Q: What is the target?

A: It is the protein component of ribonuclease P from an Acidobacteriota bacterium, and the sequence shown may be one domain of it. In bacteria, this protein assists a catalytic RNA that trims precursor transfer RNAs.

Target sequence: MHGDEPYPLKPQGLPSNHRVRKRRDFERAYEEGKKVVTSEFALFARPNGLVHSRIGITTTRKLGTAVTRNKARRLVREAYRRHRNQIPTGFDFVFVVRSPLLDQKPSGLASILMAAAHQASQETVTA

Q: What is the binder, and where does it sit?

A: It is a nanobody, a single antibody domain that binds mainly through three loops, CDR1 to CDR3. Numbering simply runs along each chain as shown.

Starting design: DVQLQASGGGSVQAGGSLRLSCVASQNLSIFDSFGWYRQVPGSQRERVALIVEERTIYAGSVEGRFTISRDNAKNSIYLQMNNLKPEDSAVYYCRAKKSTAYWGQGTQVTVSS

Backbone model:
């Protein structure tokens, strides 16, 4: 250890408790969450009362086969994982995948996802 | 200003049908989700049906019997309620949500055995 630079601090993994799993929690995100739409997905963000954020991923049969739907889930998780330290904490983020996501390069998807997550976490000021 | 006007409630025998309507004062496209909720006195308001991202979500107690739908040209949201049961008796409220939720005034549904 040189003492002049810190070691890289974060693991890149996504713990299982950082995933939205229960049907009720997906439904709360749909019902109460702030929506942000991109060509790659619709994102719903809801404050969750936890010290960390969680990610949920919804795919439909319109997206394709089970293999294709599983690929979409992996792409979203990896994009989220890449920027997890930069994404606001304390939210359930539910992604509803759209087919253009499958055509995105990993780095492009990660940037789109990070921007959408920040936008969805902002409070809306309305008259 | 958003206003929702609910209608279509009434009394019906068990096994019957009713269609609830909810007319919004603004274009439905500005909202993120639409729902029907119901409440009996002394209980919490419960979600019956929700439209979000072209998906429909139903409470387990009404799945297969109720259908939520929308007509953008008429700024209207509907709840078709079939095979009604006495336990479906409640005040039904429509809801449209953007950053905040907007509620209709409610319409009473009474199902007699």
């Amino acid at each position: 250890m040189h003492g002049d630079e810190p070691y890289p601090l974060k693991p890149q993994g996504l713990p299982s408790n950082h995933r939205v799993r229960k049907r009720r929690d997906f439904e709360r995100a749909y019902e109460e969450g702030k929506k942000v739409v991109t060509s790659e997905f619709a994102l719903f963000a809801r404050p969750n009362g936890l010290v960390h954020s969680r990610i949920g991923i919804t795919t439909t049969r319109k997206l394709g086969t089970a293999v294709t739907r599983n690929k979409a889930r992996r792409l979203v998780r990896e994009a989220y994982r890449r920027h997890r330290n930069q994404i606001p904490t304390g939210f359930d983020f539910v992604f509803v995948v759209r087919s253009p996501l499958l055509d995105q390069k990993p780095s492009g998807l990660a940037s789109i996802l990070m921007a959408a997550a920040h936008q969805a976490s902002q409070e809306t000021v309305t008259a | 200003d958003v206003q929702l006007q609910a209608s279509g409630g009434g009394s019906v025998q068990a096994g019957g049908s009713l269609r609830l309507s909810c007319v919004a004062s603004q274009n439905l496209s500005i909202f993120d989700s639409f729902g029907w909720y119901r409440q009996v006195p002394g209980s919490q308001r419960e979600r019956v049906a929700l439209i979000v991202e072209e998906r429909t979500i139903y409470a387990g107690s009404v799945e297969g019997r109720f259908t939520i739908s929308r007509d953008n040209a008429k700024n209207s949201i509907y709840l078709q309620m079939n095979n009604l049961k006495p336990e479906d008796s409640a005040v039904y409220y429509c809801r449209a949500k953007k950053s905040t939720a907007y509620w209709g005034q409610g319409t009473q549904v009474t199902v007699s055995s």

The target site combines an acidic helix face (Glu27, Tyr30, Glu31, Glu32) with neighboring strands that offer Lys35, Ala42 and Phe44. Lys62, Arg98 and Thr124 lie at its edges. In the starting model, the binder's Arg47 pairs with Glu27 and Glu31, its Leu50 and Ile57 cover Tyr30, and its Glu53 pairs with Lys35 and Arg98.

Q: How is each variant judged?

A: Each is compared with the incumbent, the best design so far. The structures are models, and every effect on binding reported here comes from a computed score of the interface, not from an experiment.

## Variant 1: position 50

Q: In the computational model, does Leu50 to Pro, in the binder's CDR2, tighten or loosen the complex with the target?

A: It loosens the predicted complex, by a large margin, and the incumbent stays. Leu50 rests against the target's Tyr30 and Glu31. With Pro, the model settles on no reliable placement, so no new contacts can be read. A likely reason is that Pro's smaller, rigid ring cannot replace Leu's greasy contact.

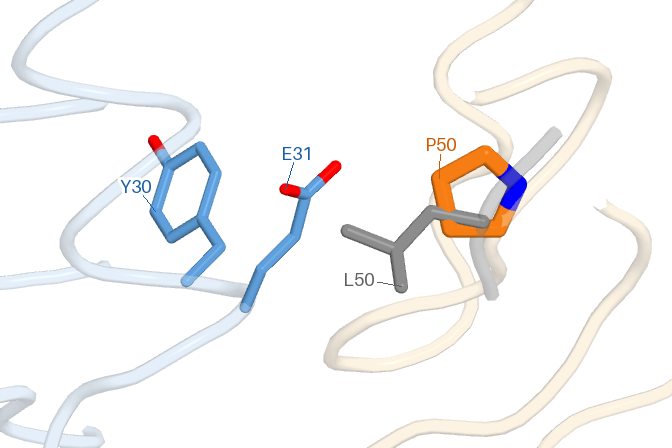
The binder's Leu50 to Pro edit, with the old side chain in gray, the new one in orange, and target residues Tyr30 and Glu31 in blue. Throughout, dashed lines are the polar contacts of just the one model drawn; the text counts only contacts that most of the models share.

## Variant 2: position 54

Q: Is the Glu54 to Asp variant, also in CDR2, predicted to be worse at binding the target than the incumbent?

A: Yes, it is predicted to be worse, and the incumbent stays. Glu54 forms a salt bridge with the target's Lys62, and Asp54 still forms it. The listed contacts therefore don't explain the loss. Asp carries the same charge on a shorter side chain, which may suit this spot less well.

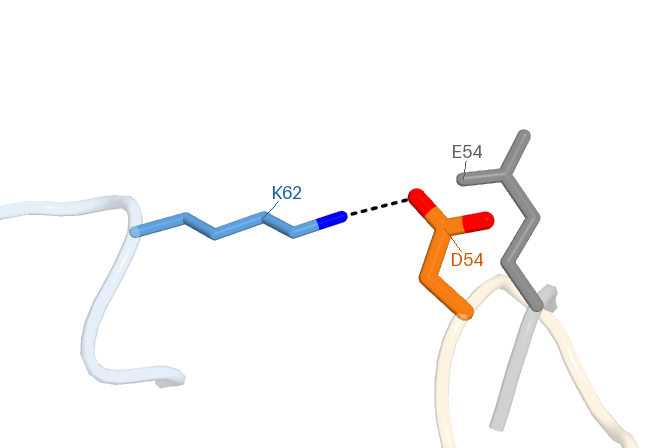
The binder's Glu54 to Asp edit, beside target residue Lys62.

## Variant 3: positions 50, 57, 58 and 99

Q: Does combining Leu50 to Pro, Ile57 to Val, Tyr58 to Gly and, in CDR3, Ser99 to Ile compromise predicted binding relative to the incumbent?

A: Yes, it compromises it severely in the model, and the incumbent stays. Leu50 and Ile57 both cover Tyr30, Ser99 rests on the target's Thr124, and Tyr58 only grazes Arg23. None of the replacements has a dependable modelled position. Leu50 to Pro alone is already very damaging, so it may account for much of this, but the other three edits can't be judged separately.

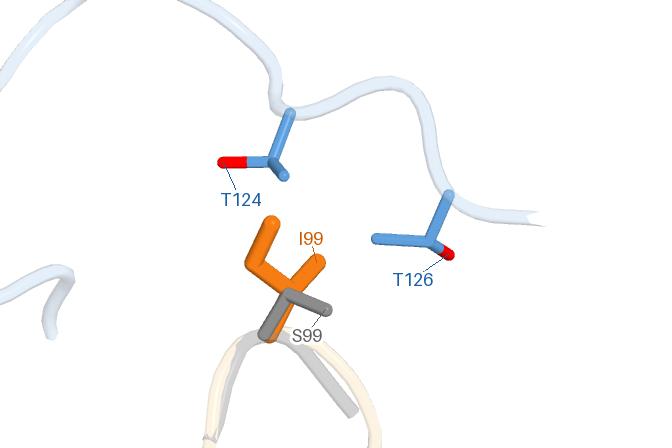
The binder's Ser99 to Ile edit, laid onto the earlier design's pose, with target residues Thr124 and Thr126.

## Variant 4: position 57

Q: In the computational model, does Ile57 to Asn, in CDR2, tighten or loosen the complex with the target?

A: It loosens the predicted complex greatly, and the incumbent stays. Ile57 lies against the target's Glu27 and Tyr30. Asn57 leaves the model without a trustworthy pose. The probable cause is polarity: an amide is a poor substitute for a greasy side chain against Tyr30's ring.

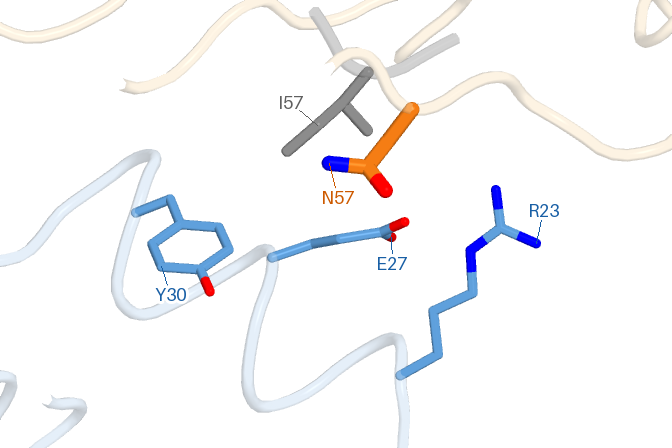
The binder's Ile57 to Asn edit, with target residues Arg23, Glu27 and Tyr30.

## Variant 5: position 97

Q: Is the Lys97 to Arg variant, in CDR3, predicted to be worse at binding the target than the incumbent?

A: Yes, it is predicted to be much worse, and the incumbent stays. The Lys97 side chain hydrogen-bonds to the backbone of the target's Glu32 and lies against that residue. For Arg97 the model gives no pose worth reading. Arg keeps the positive charge, so simple charge chemistry doesn't explain the drop.

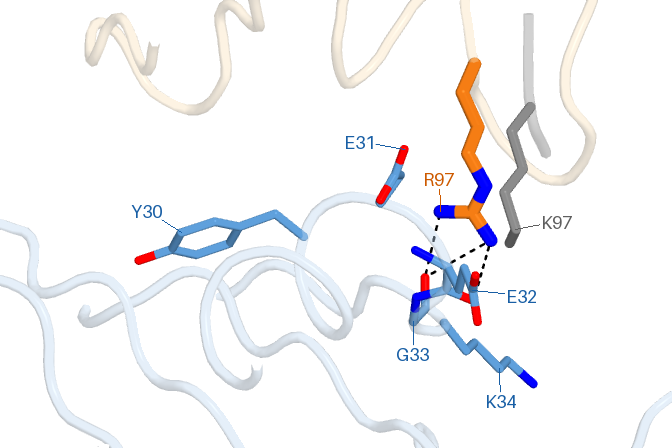
The binder's Lys97 to Arg edit, with target residues Tyr30, Glu31, Glu32, Gly33 and Lys34.

## Variant 6: positions 33, 53, 55 and 57

Q: Does combining Ser33 to Asn in CDR1 with Glu53 to Val, Arg55 to Gln and Ile57 to Leu in CDR2 compromise predicted binding relative to the incumbent?

A: Yes, the predicted loss is large, and the incumbent stays. Glu53 pairs with the target's Lys35 and Arg98 and touches Ala42 and Phe44. Ile57 covers Glu27 and Tyr30, while Ser33 and Arg55 make only light contact. The variant's own pose is too uncertain to interpret. Val53 cannot form those salt bridges, which may contribute, but the four edits are not separated here.

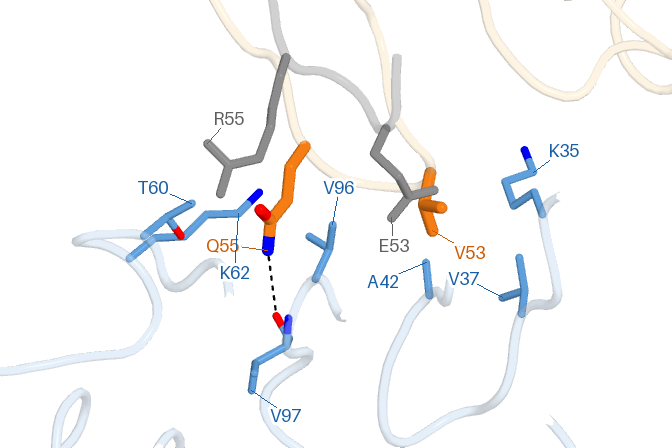
The binder's Glu53 to Val and Arg55 to Gln edits, with target residues Lys35, Val37, Ala42, Thr60, Lys62, Val96 and Val97.

## Variant 7: position 33

Q: In the computational model, does Ser33 to Asp, in CDR1, tighten or loosen the complex with the target?

A: It loosens the predicted complex by a wide margin, and the incumbent stays. Ser33 lightly touches the target's Tyr30 and Glu31. Asp33 yields no dependable pose. Its negative charge is probably unwelcome so close to Glu31.

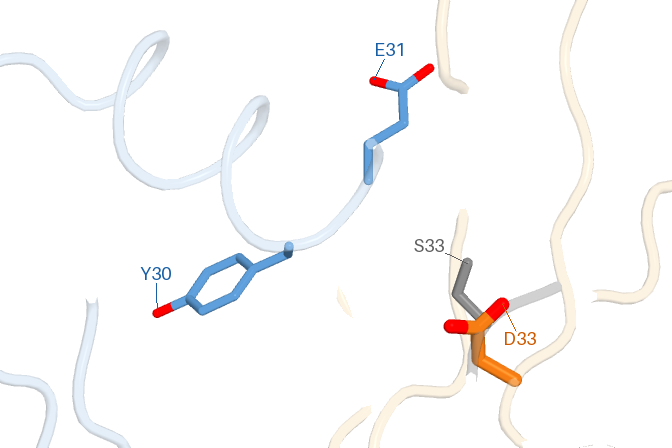
The binder's Ser33 to Asp edit, with target residues Tyr30 and Glu31.

## Variant 8: position 97

Q: Is the Lys97 to Leu variant predicted to be worse at binding the target than the incumbent?

A: Yes, it is predicted to be far worse, and the incumbent stays. Lys97 holds the backbone of the target's Glu32 through a hydrogen bond, which Leu's side chain cannot make. That may matter, but it can't be the whole story, since Arg97 fails in this same background despite being able to hydrogen-bond. Leu97's own contacts are unresolved.

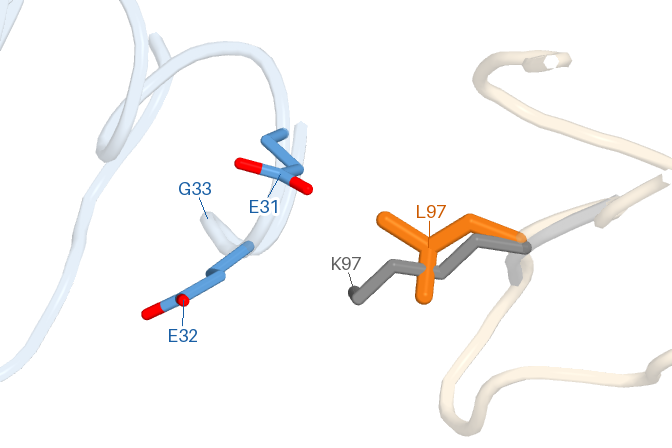
The binder's Lys97 to Leu edit, laid onto the earlier design's pose, with target residues Glu31, Glu32 and Gly33.

## Variant 9: position 33

Q: Does Ser33 to Asn compromise predicted binding relative to the incumbent?

A: No, it's a predicted improvement, and this variant becomes the incumbent. Where Ser33 only brushes the target's Tyr30 and Glu31, the Asn33 side chain hydrogen-bonds to the backbone of both. A neutral, polar group that reaches them plausibly explains the gain.

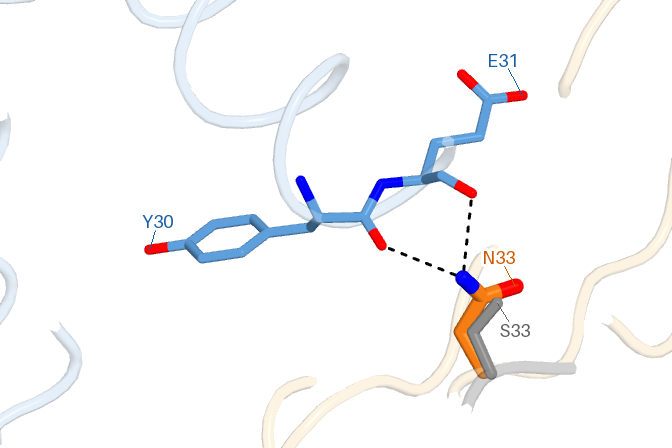
The binder's Ser33 to Asn edit, with target residues Tyr30 and Glu31.

## Variant 10: position 33

Q: In the computational model, does Asn33 to Tyr tighten or loosen the complex with the target?

A: It loosens the predicted complex greatly, and the incumbent stays. Asn33 hydrogen-bonds to the backbone of the target's Tyr30 and Glu31, whereas Tyr33 gives no pose that can be trusted. The much larger aromatic side chain may simply not fit.

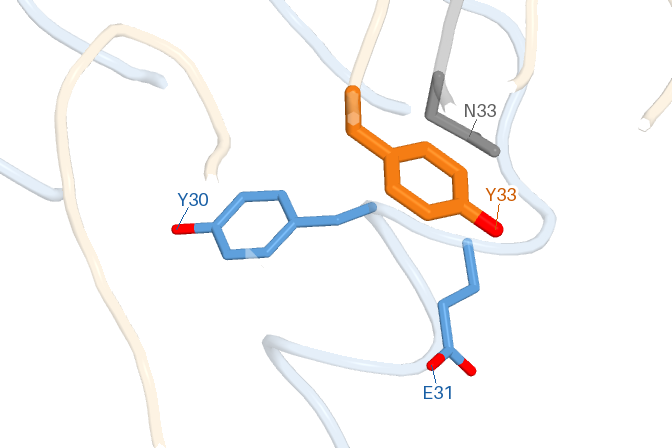
The binder's Asn33 to Tyr edit, with target residues Tyr30 and Glu31.

## Variant 11: position 52

Q: Is the Val52 to Ala variant, in CDR2, predicted to be worse at binding the target than the incumbent?

A: No, it is predicted to be better, and it becomes the incumbent. Val52 touches the target's Tyr30 and Phe44; Ala52 keeps only Phe44. Elsewhere, Phe31's backbone now hydrogen-bonds to Lys35, and Glu54 pairs with Arg98. In exchange, Arg95 loses its salt bridge with Glu32, and Lys97 its hydrogen bond there. A smaller side chain may let the surroundings resettle, though such mixed changes don't prove it.

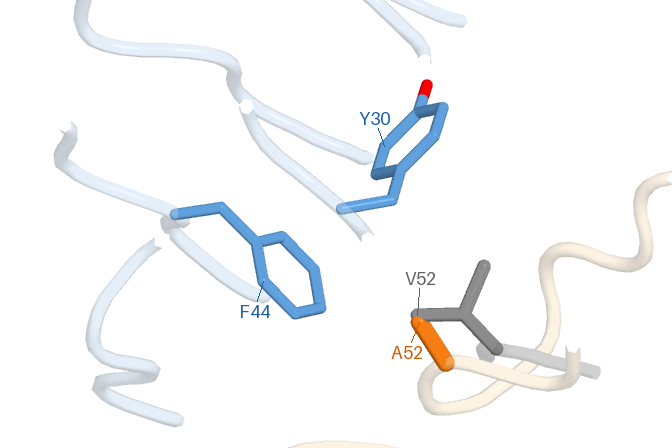
The binder's Val52 to Ala edit, with target residues Tyr30 and Phe44.

## Variant 12: position 97

Q: Does Lys97 to Arg, now alongside Asn33 and Ala52, compromise predicted binding relative to the incumbent?

A: No, it roughly matches it in the model, so the incumbent stays. Lys97 now makes only slight contact with the target's Glu31 and Glu32. Arg97 hydrogen-bonds to Glu32's backbone and lies against that residue, and the binder's Arg95 hydrogen-bonds to Glu31's backbone. These added contacts bring no clear predicted gain. The same edit fails in the starting design, so its effect depends on background.

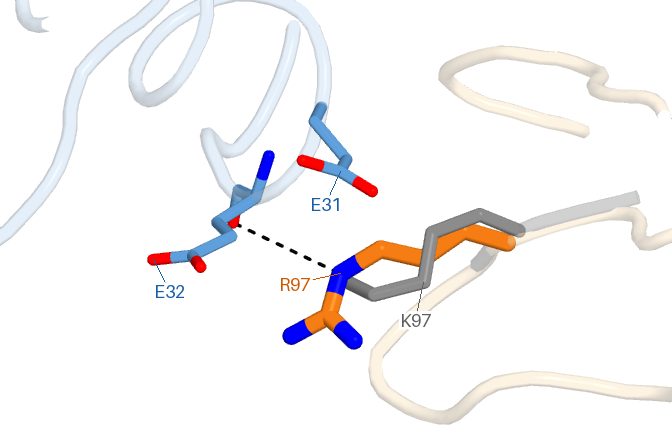
The binder's Lys97 to Arg edit, with target residues Glu31 and Glu32.

## Variant 13: position 57

Q: In the computational model, does Ile57 to Leu tighten or loosen the complex with the target?

A: Neither; the predicted binding is about the same, and the incumbent stays. Both side chains cover the target's Glu27 and Tyr30. They are similar in size and equally greasy, which likely explains the tie.

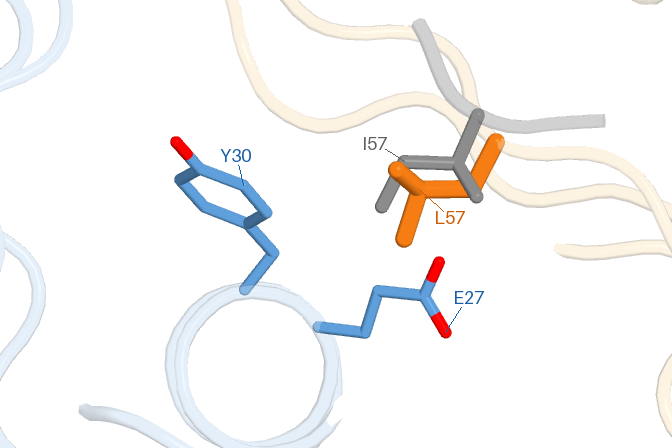
The binder's Ile57 to Leu edit, with target residues Glu27 and Tyr30.

## Variant 14: positions 57, 97, 98 and 99

Q: Is the variant combining Ile57 to Leu with Lys97 to Arg, Lys98 to Arg and Ser99 to Gly in CDR3 predicted to be worse at binding the target than the incumbent?

A: No, it is predicted to be better, and it becomes the incumbent. Leu57 still covers Glu27 and Tyr30, Arg97 hydrogen-bonds to Glu32's backbone, and Arg98 now rests on Thr124, which Gly99 just grazes. Leu57 and Arg97 are each neutral alone in this background. The gain may therefore come from Arg98, Gly99 or the combination, which no variant separates.

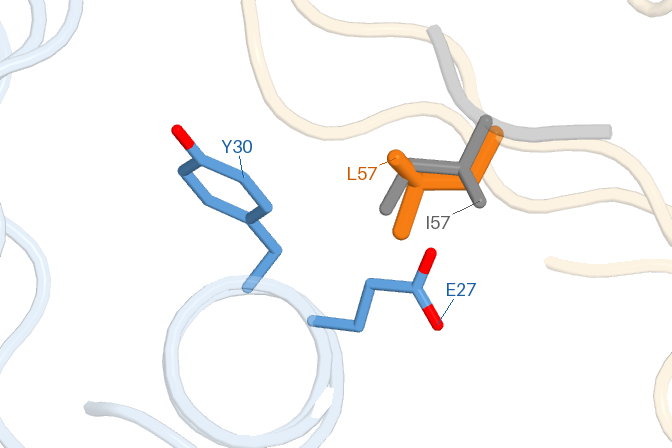
The binder's Ile57 to Leu edit, with target residues Glu27 and Tyr30.

## Variant 15: position 57

Q: Does Leu57 to Asp compromise predicted binding relative to the incumbent?

A: Yes, it compromises it heavily in the model, and the incumbent stays. Leu57's greasy contact with the target's Glu27 and Tyr30 gives way to a negative charge near Glu27's own. Repulsion is the likely reason, and a new contact between Ala52 and Tyr30 doesn't compensate.

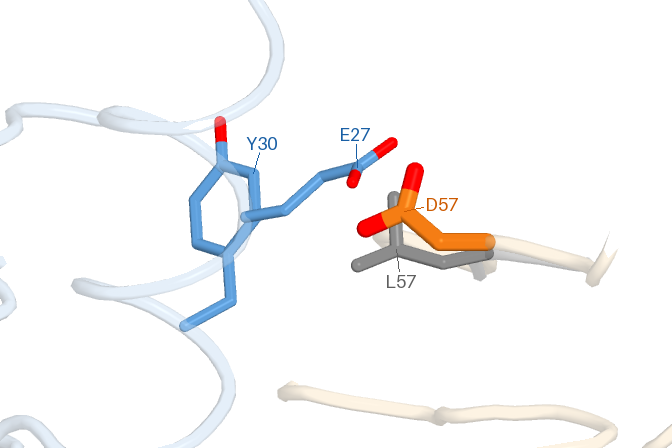
The binder's Leu57 to Asp edit, with target residues Glu27 and Tyr30.

## Variant 16: position 55

Q: In the computational model, does Arg55 to Ile, in CDR2, tighten or loosen the complex with the target?

A: It tightens the predicted complex, and this variant becomes the incumbent. Arg55 lies against the target's Tyr30, Thr58 and Val96; Ile55 keeps Tyr30 and Val96 but gives up Thr58. A greasy side chain probably suits those two neighbors better than a charged one.

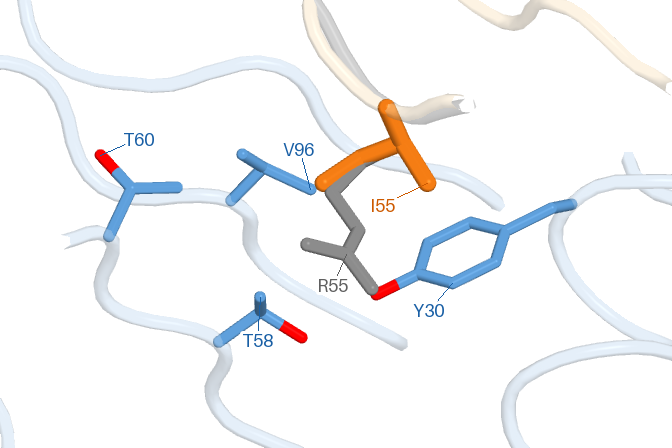
The binder's Arg55 to Ile edit, with target residues Tyr30, Thr58, Thr60 and Val96.

## The final design

Q: Which design is best overall?

A: The last incumbent, carrying Asn33, Ala52, Ile55, Leu57, Arg97, Arg98 and Gly99. It is predicted to bind far better than the starting design.

Final design: DVQLQASGGGSVQAGGSLRLSCVASQNLSIFDNFGWYRQVPGSQRERVALIAEEITLYAGSVEGRFTISRDNAKNSIYLQMNNLKPEDSAVYYCRARRGTAYWGQGTQVTVSS

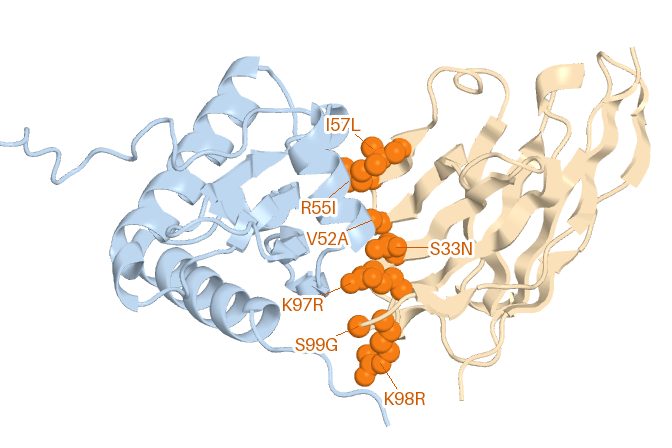
The whole final complex, with the target in pale blue, the binder in pale orange, and side chains that differ from the start as orange spheres.

## What this target wants

Q: Which binder positions carry the interface, and what does each need?

A: The predictions favor greasy side chains around the target's Tyr30: Leu at 50, Ile at 55, and Ile or Leu at 57. Position 33 favors Asn, which reaches the backbone of Tyr30 and Glu31. Position 52 favors small Ala over Val. Glu54 outperforms Asp, and Glu53 pairs with Lys35 and Arg98, though its replacement is tried only among other edits. Arg47, never varied, pairs with Glu27 and Glu31. At 97, Lys and Arg are equivalent only in the improved background. Arg98 and Gly99 arrive together, so their separate value is unknown.

Q: What should a designer avoid?

A: The predictions disfavor negative charge at 33 and 57, beside the target's acidic helix. They also count against bulky Tyr at 33, Pro at 50, polar Asn at 57 and, in the starting design, Leu at 97. Because Arg97 changes from harmful to neutral as its surroundings change, a rejected edit can merit another look in a new background.